# Tuning an antibody Fv against a Niabella HPt domain

The binder covers a mostly helical surface of an HPt domain-containing protein from Niabella, where leucines, isoleucines and a proline lie among acidic and other polar side chains. All structures and binding effects described here come from computation, and none has been measured in a laboratory.

Target sequence: MLATMTEPVLHNAETPYNSLDYLKDLLGNDANAVNDILNEIKVQWQEDRLHLGQAVAATDLEEVKRLLHRIKSTFSPLGPGHVLYLGVVTNGESFLEKRGSLSGDQDYWQKFMEDTEQMVGALPKEAH

Starting Fv, heavy and light variable domains: VH: EVQLQQSGPELVKPGASVKMSCKASGYTFTNVYIHWVKQKPGQGLEWIGFIDPEDGSTKYNEKFKGKATLTSDKSSSTAYMELSSLTSKDSAVYYCARQIKGKSGLHYWGQGTTLTVSS VL: DVLMTQTPLSLPVSLGDQASISCRSSQSLQHGDYPPDLEWYLQKPGQSPKLLIYKVSNRLSGVPDRFSGSGSGTDFTLKISRVEAEDLGVYYCFQSLQGTLTFGGGTKLEIK

Folding the sequences together gives this model.
Amino acid sequence: MLATMTEPVLHNAETPYNSLDYLKDLLGNDANAVNDILNEIKVQWQEDRLHLGQAVAATDLEEVKRLLHRIKSTFSPLGPGHVLYLGVVTNGESFLEKRGSLSGDQDYWQKFMEDTEQMVGALPKEAH
Amino acid sequence: EVQLQQSGPELVKPGASVKMSCKASGYTFTNVYIHWVKQKPGQGLEWIGFIDPEDGSTKYNEKFKGKATLTSDKSSSTAYMELSSLTSKDSAVYYCARQIKGKSGLHYWGQGTTLTVSS
Amino acid sequence: DVLMTQTPLSLPVSLGDQASISCRSSQSLQHGDYPPDLEWYLQKPGQSPKLLIYKVSNRLSGVPDRFSGSGSGTDFTLKISRVEAEDLGVYYCFQSLQGTLTFGGGTKLEIK
Repeated sequence: MLATMTEPVLHNAETPYNSLDYLKDLLGNDANAVNDILNEIKVQWQEDRLHLGQAVAATDLEEVKRLLHRIKSTFSPLGPGHVLYLGVVTNGESFLEKRGSLSGDQDYWQKFMEDTEQMVGALPKEAH
Repeated sequence: EVQLQQSGPELVKPGASVKMSCKASGYTFTNVYIHWVKQKPGQGLEWIGFIDPEDGSTKYNEKFKGKATLTSDKSSSTAYMELSSLTSKDSAVYYCARQIKGKSGLHYWGQGTTLTVSS
Repeated sequence: DVLMTQTPLSLPVSLGDQASISCRSSQSLQHGDYPPDLEWYLQKPGQSPKLLIYKVSNRLSGVPDRFSGSGSGTDFTLKISRVEAEDLGVYYCFQSLQGTLTFGGGTKLEIK
């Protein structure tokens, strides 16, 4: 078959991922440690989601900026290429910077939180 | 498995300096802070400071500024602490501990380095 | 600096007793509605400290559910519902709110 179908250009560390490989490397492939950090991520995300929802409802732009930076930190152990981390960078921080306000964007932020919640819920557990 | 291996015991004279090490194995020296903690014999824990191995930035407990100097060598995955102008008050066990950035807690600790300062 | 005061300094118990360890900070550790970065460590004789609980009440894996942390503001408590021999050692609270990170003075849990 002549390849007029190009493979997706997803070859390297620039490719978004949803695997735990970065976290596993960080923790020396210790499954219990990986699961502890995943639990900490889930705990922090529940707190962050609550506060982000409150800040969006209050149209508090500066608090939303602060929370997006914090949420980025919540996901940082997954690595800078992980879909959760990149989601905060692109759909959170970059979107807000371009908009410059929360005006008219309540449904956008609700979807952002719901999509993030789904991805957090999809994080796998490490088997022993 | 992540391990922090600290350098062996030190016996030194007052007025000297000592440089102890904390070598990580099982991971790269990224996305972490390395903390240092002092414990005098039979006493509690005292935080000295931390270093970010990515860029070498540090934060110190004010009590230890001028006493402790934290450095790291990313290529060898080793953090260092130098203690200067030693006195008997510096005799203690010194621990290194690893914090994952953005997470709570010092999840991994070295075994400690015993420093004895005596004449 | 934030001072962390633990009481009691020594807590003699019989095995099977409940133990309660208090940690009080000189300043509120609350930052908004977030749980404080208040942690508990156990140092067993001859060993390095080990993290037990982070953010007031969250146990690490392998920490038995007889351990529970609670508190807010300036007042925090670690409880052990039925002390076992492996629980003996010195417990430290730790805060990382601002400036210098500080340990409490320690509470030695020991057999009567």

Residues are numbered sequentially along each chain, not by an antibody convention. Each mutant is made from the current lead and compared with it, beginning with the starting design.

## 1. Heavy N31P

What does proline do at heavy position 31, in CDR-H1? It causes a large predicted loss. Heavy N31 hydrogen-bonds to the backbone of target S76, whereas the mutant cannot be placed on the target with confidence. Proline cannot donate that bond and also restricts the loop, and either effect could be responsible.

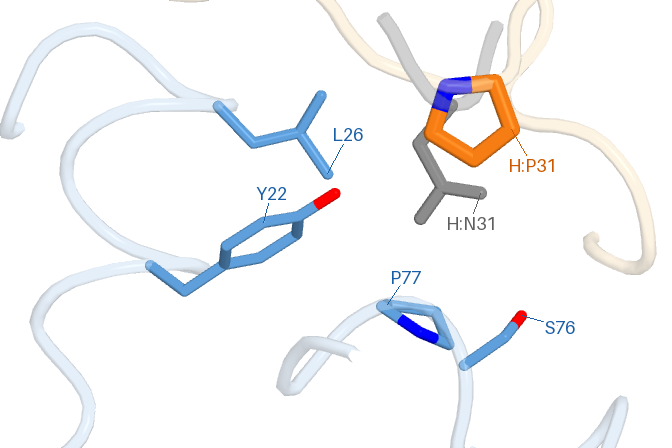
Heavy N31P, with the old side chain in gray, the new one in orange, and target Y22, L26, S76 and P77 in blue. In every panel, a dashed line is a polar contact in that particular model; the text follows the consensus of the predictions, so the two can differ.

## 2. Light Y54V

How does the framework replacement light Y54V fare? This mutant is far less likely to bind, by the model. The tyrosine rests against target E40, but with valine no reliable pose emerges. A short, branched side chain probably cannot fill the space of the ring.

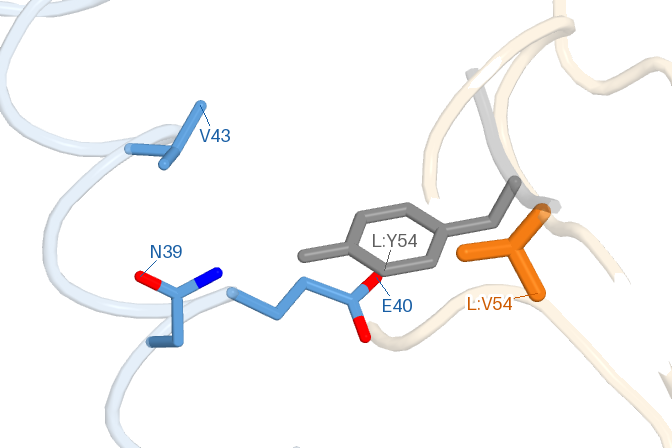
Light Y54V beside target N39, E40 and V43.

## 3. Light S61I

What follows from light S61I, in CDR-L2? The modelled interface improves, and this mutant becomes the current lead. Serine hydrogen-bonds to target D36 through both backbone and side chain. Isoleucine keeps the backbone bond and lies against target N32, N35 and D36. The broader packing seems to outweigh the lost bond, even among polar neighbors.

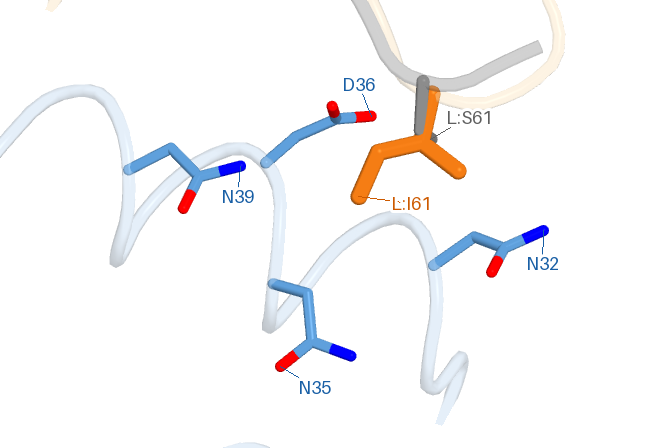
Light S61I with target N32, N35, D36 and N39.

## 4. Light Y54H

What if light Y54 becomes histidine? The mutant is predicted to bind worse, so tyrosine stays. Histidine still touches target E40, but light K55 loses its salt bridge to target E47, and heavy K103 its packing against target T74. Together with the valine result, this suggests that the larger ring helps seat the Fv.

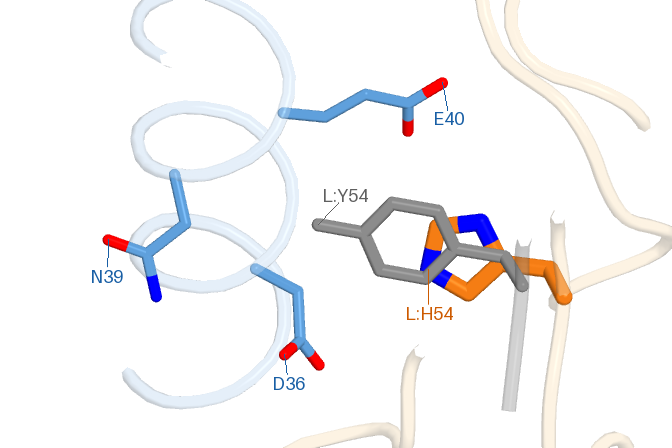
Light Y54H near target D36, N39 and E40.

## 5. Heavy G102P

How does CDR-H3 respond to heavy G102P? The replacement is predicted to weaken binding. Glycine's backbone hydrogen bond to target Q44 gives way to proline contact with target S73. The bond from heavy K103 to target Q44 also disappears, as does the salt bridge from light K55 to target E47. The loop may need glycine's flexibility or its backbone NH.

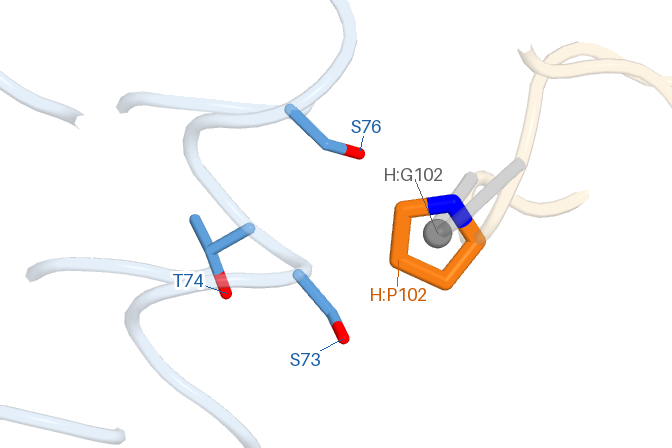
Heavy G102P alongside target S73, T74 and S76.

## 6. Light Y34D

What does a negative charge bring to CDR-L1, through light Y34D? The modelled interface deteriorates. Tyrosine lies against target E47, H51 and R70. Aspartate gains a salt bridge to target R70 and a hydrogen bond to target H51, but sits close to the likewise negative target E47. Heavy E1, heavy K103 and light D33 also lose contacts.

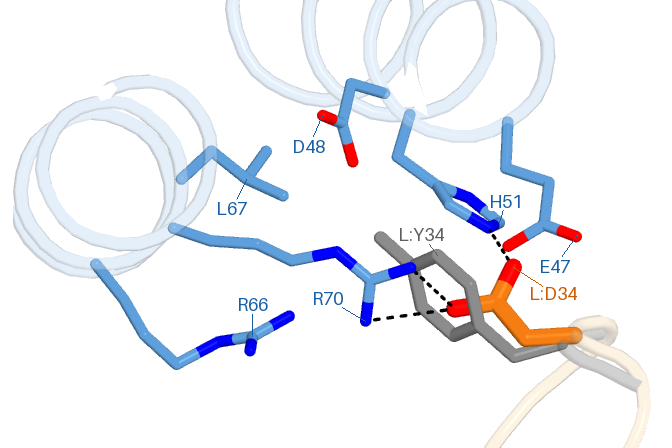
Light Y34D among target E47, D48, H51 and R70.

## 7. Light Y34E

Does the longer acid of light Y34E behave differently? It too gives a predicted loss. Glutamate pairs with target R70 and bonds to target H51, as light D33 now does, yet it also approaches target E47. For both acids, repulsion and the missing ring plausibly cost more than the salt bridge returns.

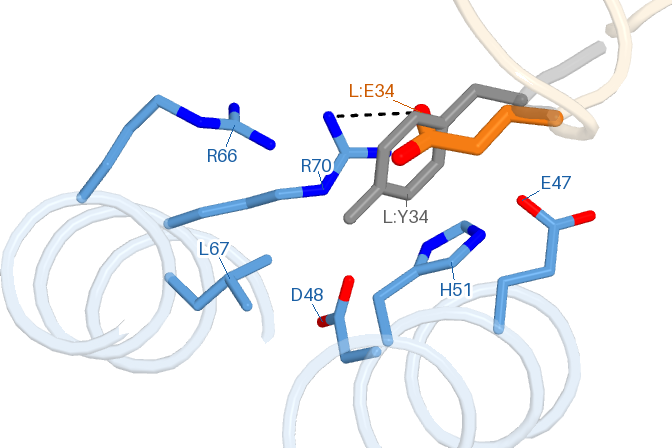
Light Y34E among target E47, D48, H51 and R70.

## 8. Heavy H107R

What happens with heavy H107R, in CDR-H3? It brings a predicted gain and joins light I61 in the current lead. Arginine preserves histidine's contact with target I37 and adds a salt bridge to target E40. Its long stem and charged tip appear to suit this pair, despite some contacts lost elsewhere, including the light K55 salt bridge.

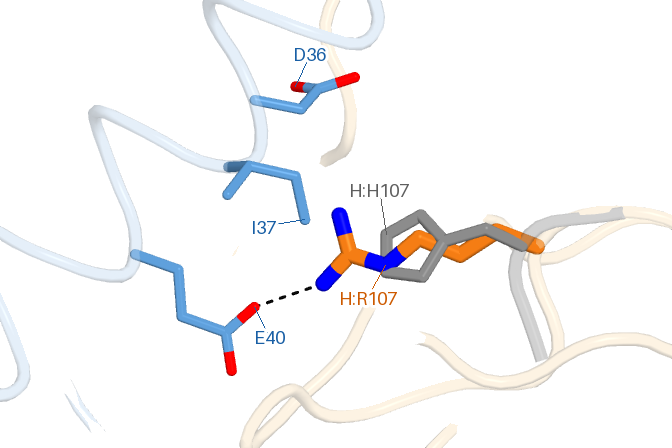
Heavy H107R with target D36, I37 and E40.

## 9. Light P35S

Does light P35S, in CDR-L1, shift the balance? Predicted binding is about the same, and the current lead keeps proline. Packing against target E47 is exchanged for backbone and side-chain hydrogen bonds to it. Such bonds compete with water, which may explain the even trade.

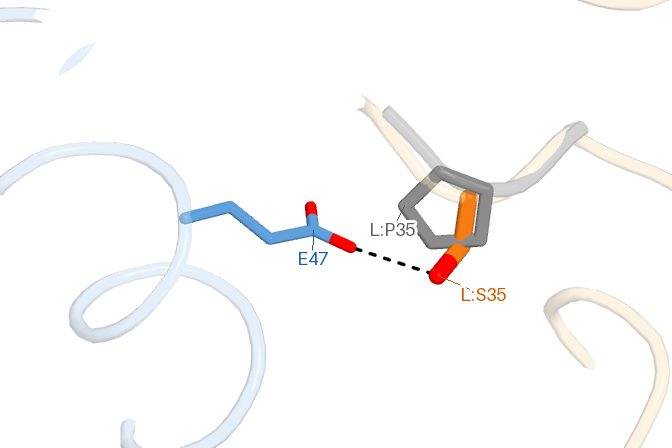
Light P35S next to target E47.

## 10. Heavy R98M

What is the effect of heavy R98M, at the base of CDR-H3? The mutant is predicted to bind far worse. Arginine donates a hydrogen bond to the backbone of target L26. Methionine has no equivalent donor, and the model finds no trustworthy arrangement for the complex.

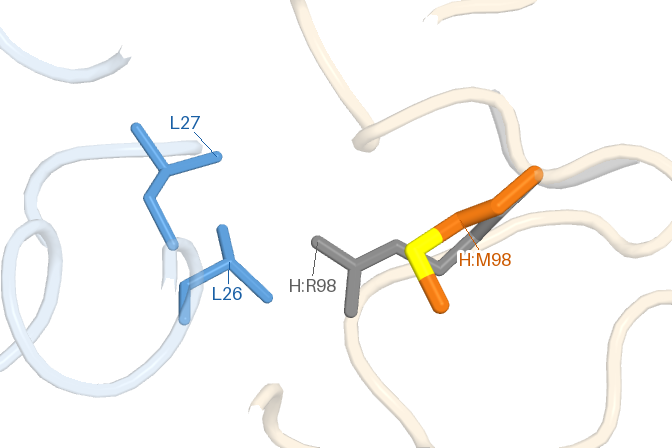
Heavy R98M laid onto the earlier design's pose, with target L26 and L27.

## 11. Heavy R98Q

How does a polar alternative, heavy R98Q, compare? Again the predicted loss is large. Glutamine only grazes target L26, and the bond to its backbone is gone. Both replacements suggest that this position needs arginine's combination of reach and hydrogen-bond donors, and perhaps its charge.

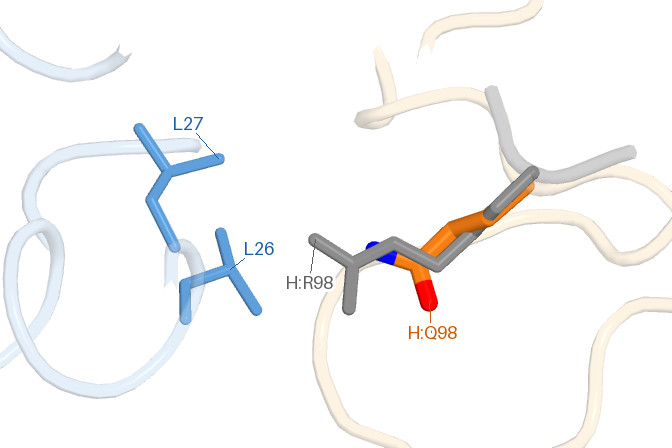
Heavy R98Q beside target L26 and L27.

## 12. Heavy K103M

What comes of removing a CDR-H3 charge with heavy K103M? By the model, this mutant is more likely to bind, and it becomes the current lead. Lysine packs among target I37, E40, I41, Q44 and P77, bonding to target Q44 and the backbones of target S73 and T74. Methionine gives up those bonds and nestles against target I37, E40, I41, T74 and P77.

This partly hydrophobic pocket probably accepts a neutral side chain more readily than a buried charge. New hydrogen bonds also link light Y34 to target D48 and light K55 to target Q44.

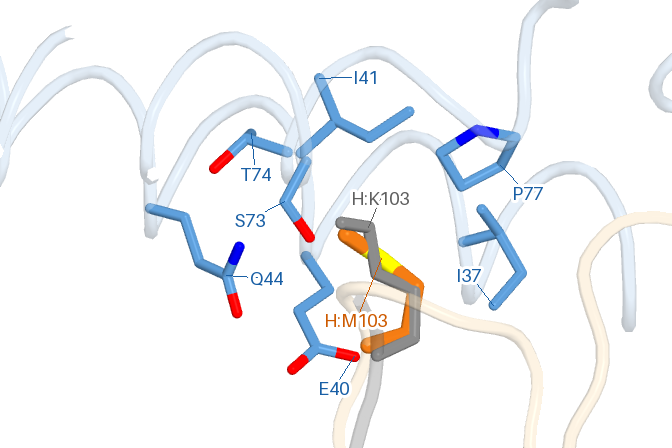
Heavy K103M amid target I37, E40, I41, Q44, T74 and P77.

## 13. Heavy Y27N

What does heavy Y27N change in CDR-H1? The prediction holds roughly level, so tyrosine remains. It only brushes target D25 in the current lead, and asparagine makes no consistent contact, so there is apparently little to lose.

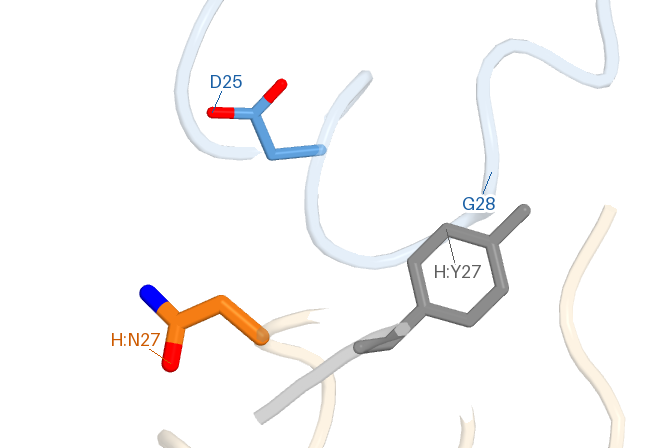
Heavy Y27N near target D25 and G28.

## 14. Light H31N

How does light H31N, in CDR-L1, turn out? Modelled binding is essentially unchanged, and the replacement is not kept. Histidine skims target R66, while asparagine finds no lasting partner, as might be expected at the rim of an interface.

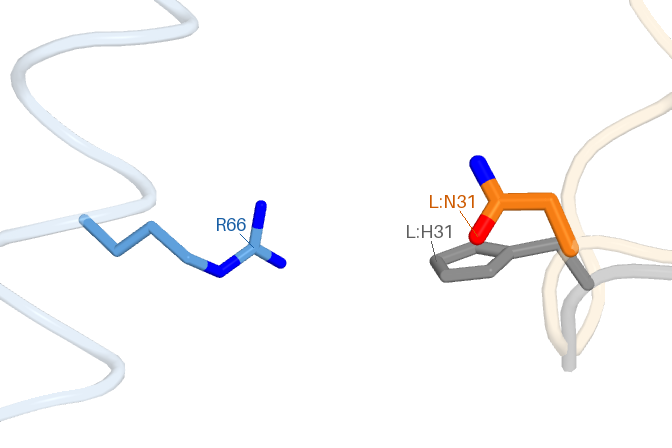
Light H31N near target R66.

## The resulting design

The best design carries light S61I, heavy H107R and heavy K103M. It is predicted to bind far better than the starting Fv, with a confidently modelled interface.

Final sequence: VH: EVQLQQSGPELVKPGASVKMSCKASGYTFTNVYIHWVKQKPGQGLEWIGFIDPEDGSTKYNEKFKGKATLTSDKSSSTAYMELSSLTSKDSAVYYCARQIKGMSGLRYWGQGTTLTVSS VL: DVLMTQTPLSLPVSLGDQASISCRSSQSLQHGDYPPDLEWYLQKPGQSPKLLIYKVSNRLIGVPDRFSGSGSGTDFTLKISRVEAEDLGVYYCFQSLQGTLTFGGGTKLEIK

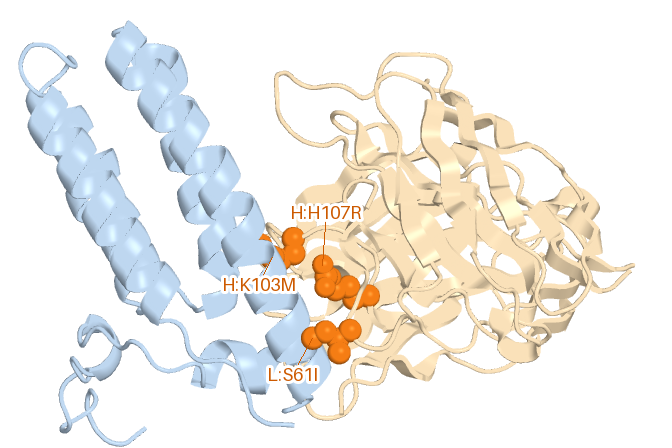
The whole final complex, with the target in pale blue, the binder in pale orange and the side chains that differ from the start as orange spheres.

## What this target wants

The predictions favor an interface centered on CDR-H3. Heavy 103 prefers a flexible hydrophobic side chain among target I37, I41 and P77, while heavy I100 covers target L26 and L27. Arginine is favored at heavy 98, to reach the backbone of target L26, and at heavy 107, to pair with target E40.

Around that center, the model prefers glycine at heavy 102, asparagine at heavy 31 beside target S76, tyrosines at light 34 and 54, and isoleucine at light 61 against the helix bearing target D36. Heavy 27, light 31 and light 35 each tolerate the one replacement tried.

The predictions argue against proline at heavy 31 or 102, shorter neutral side chains at heavy 98, smaller ones at light 54, and acids at light 34, where a salt bridge to target R70 comes with a like charge beside target E47.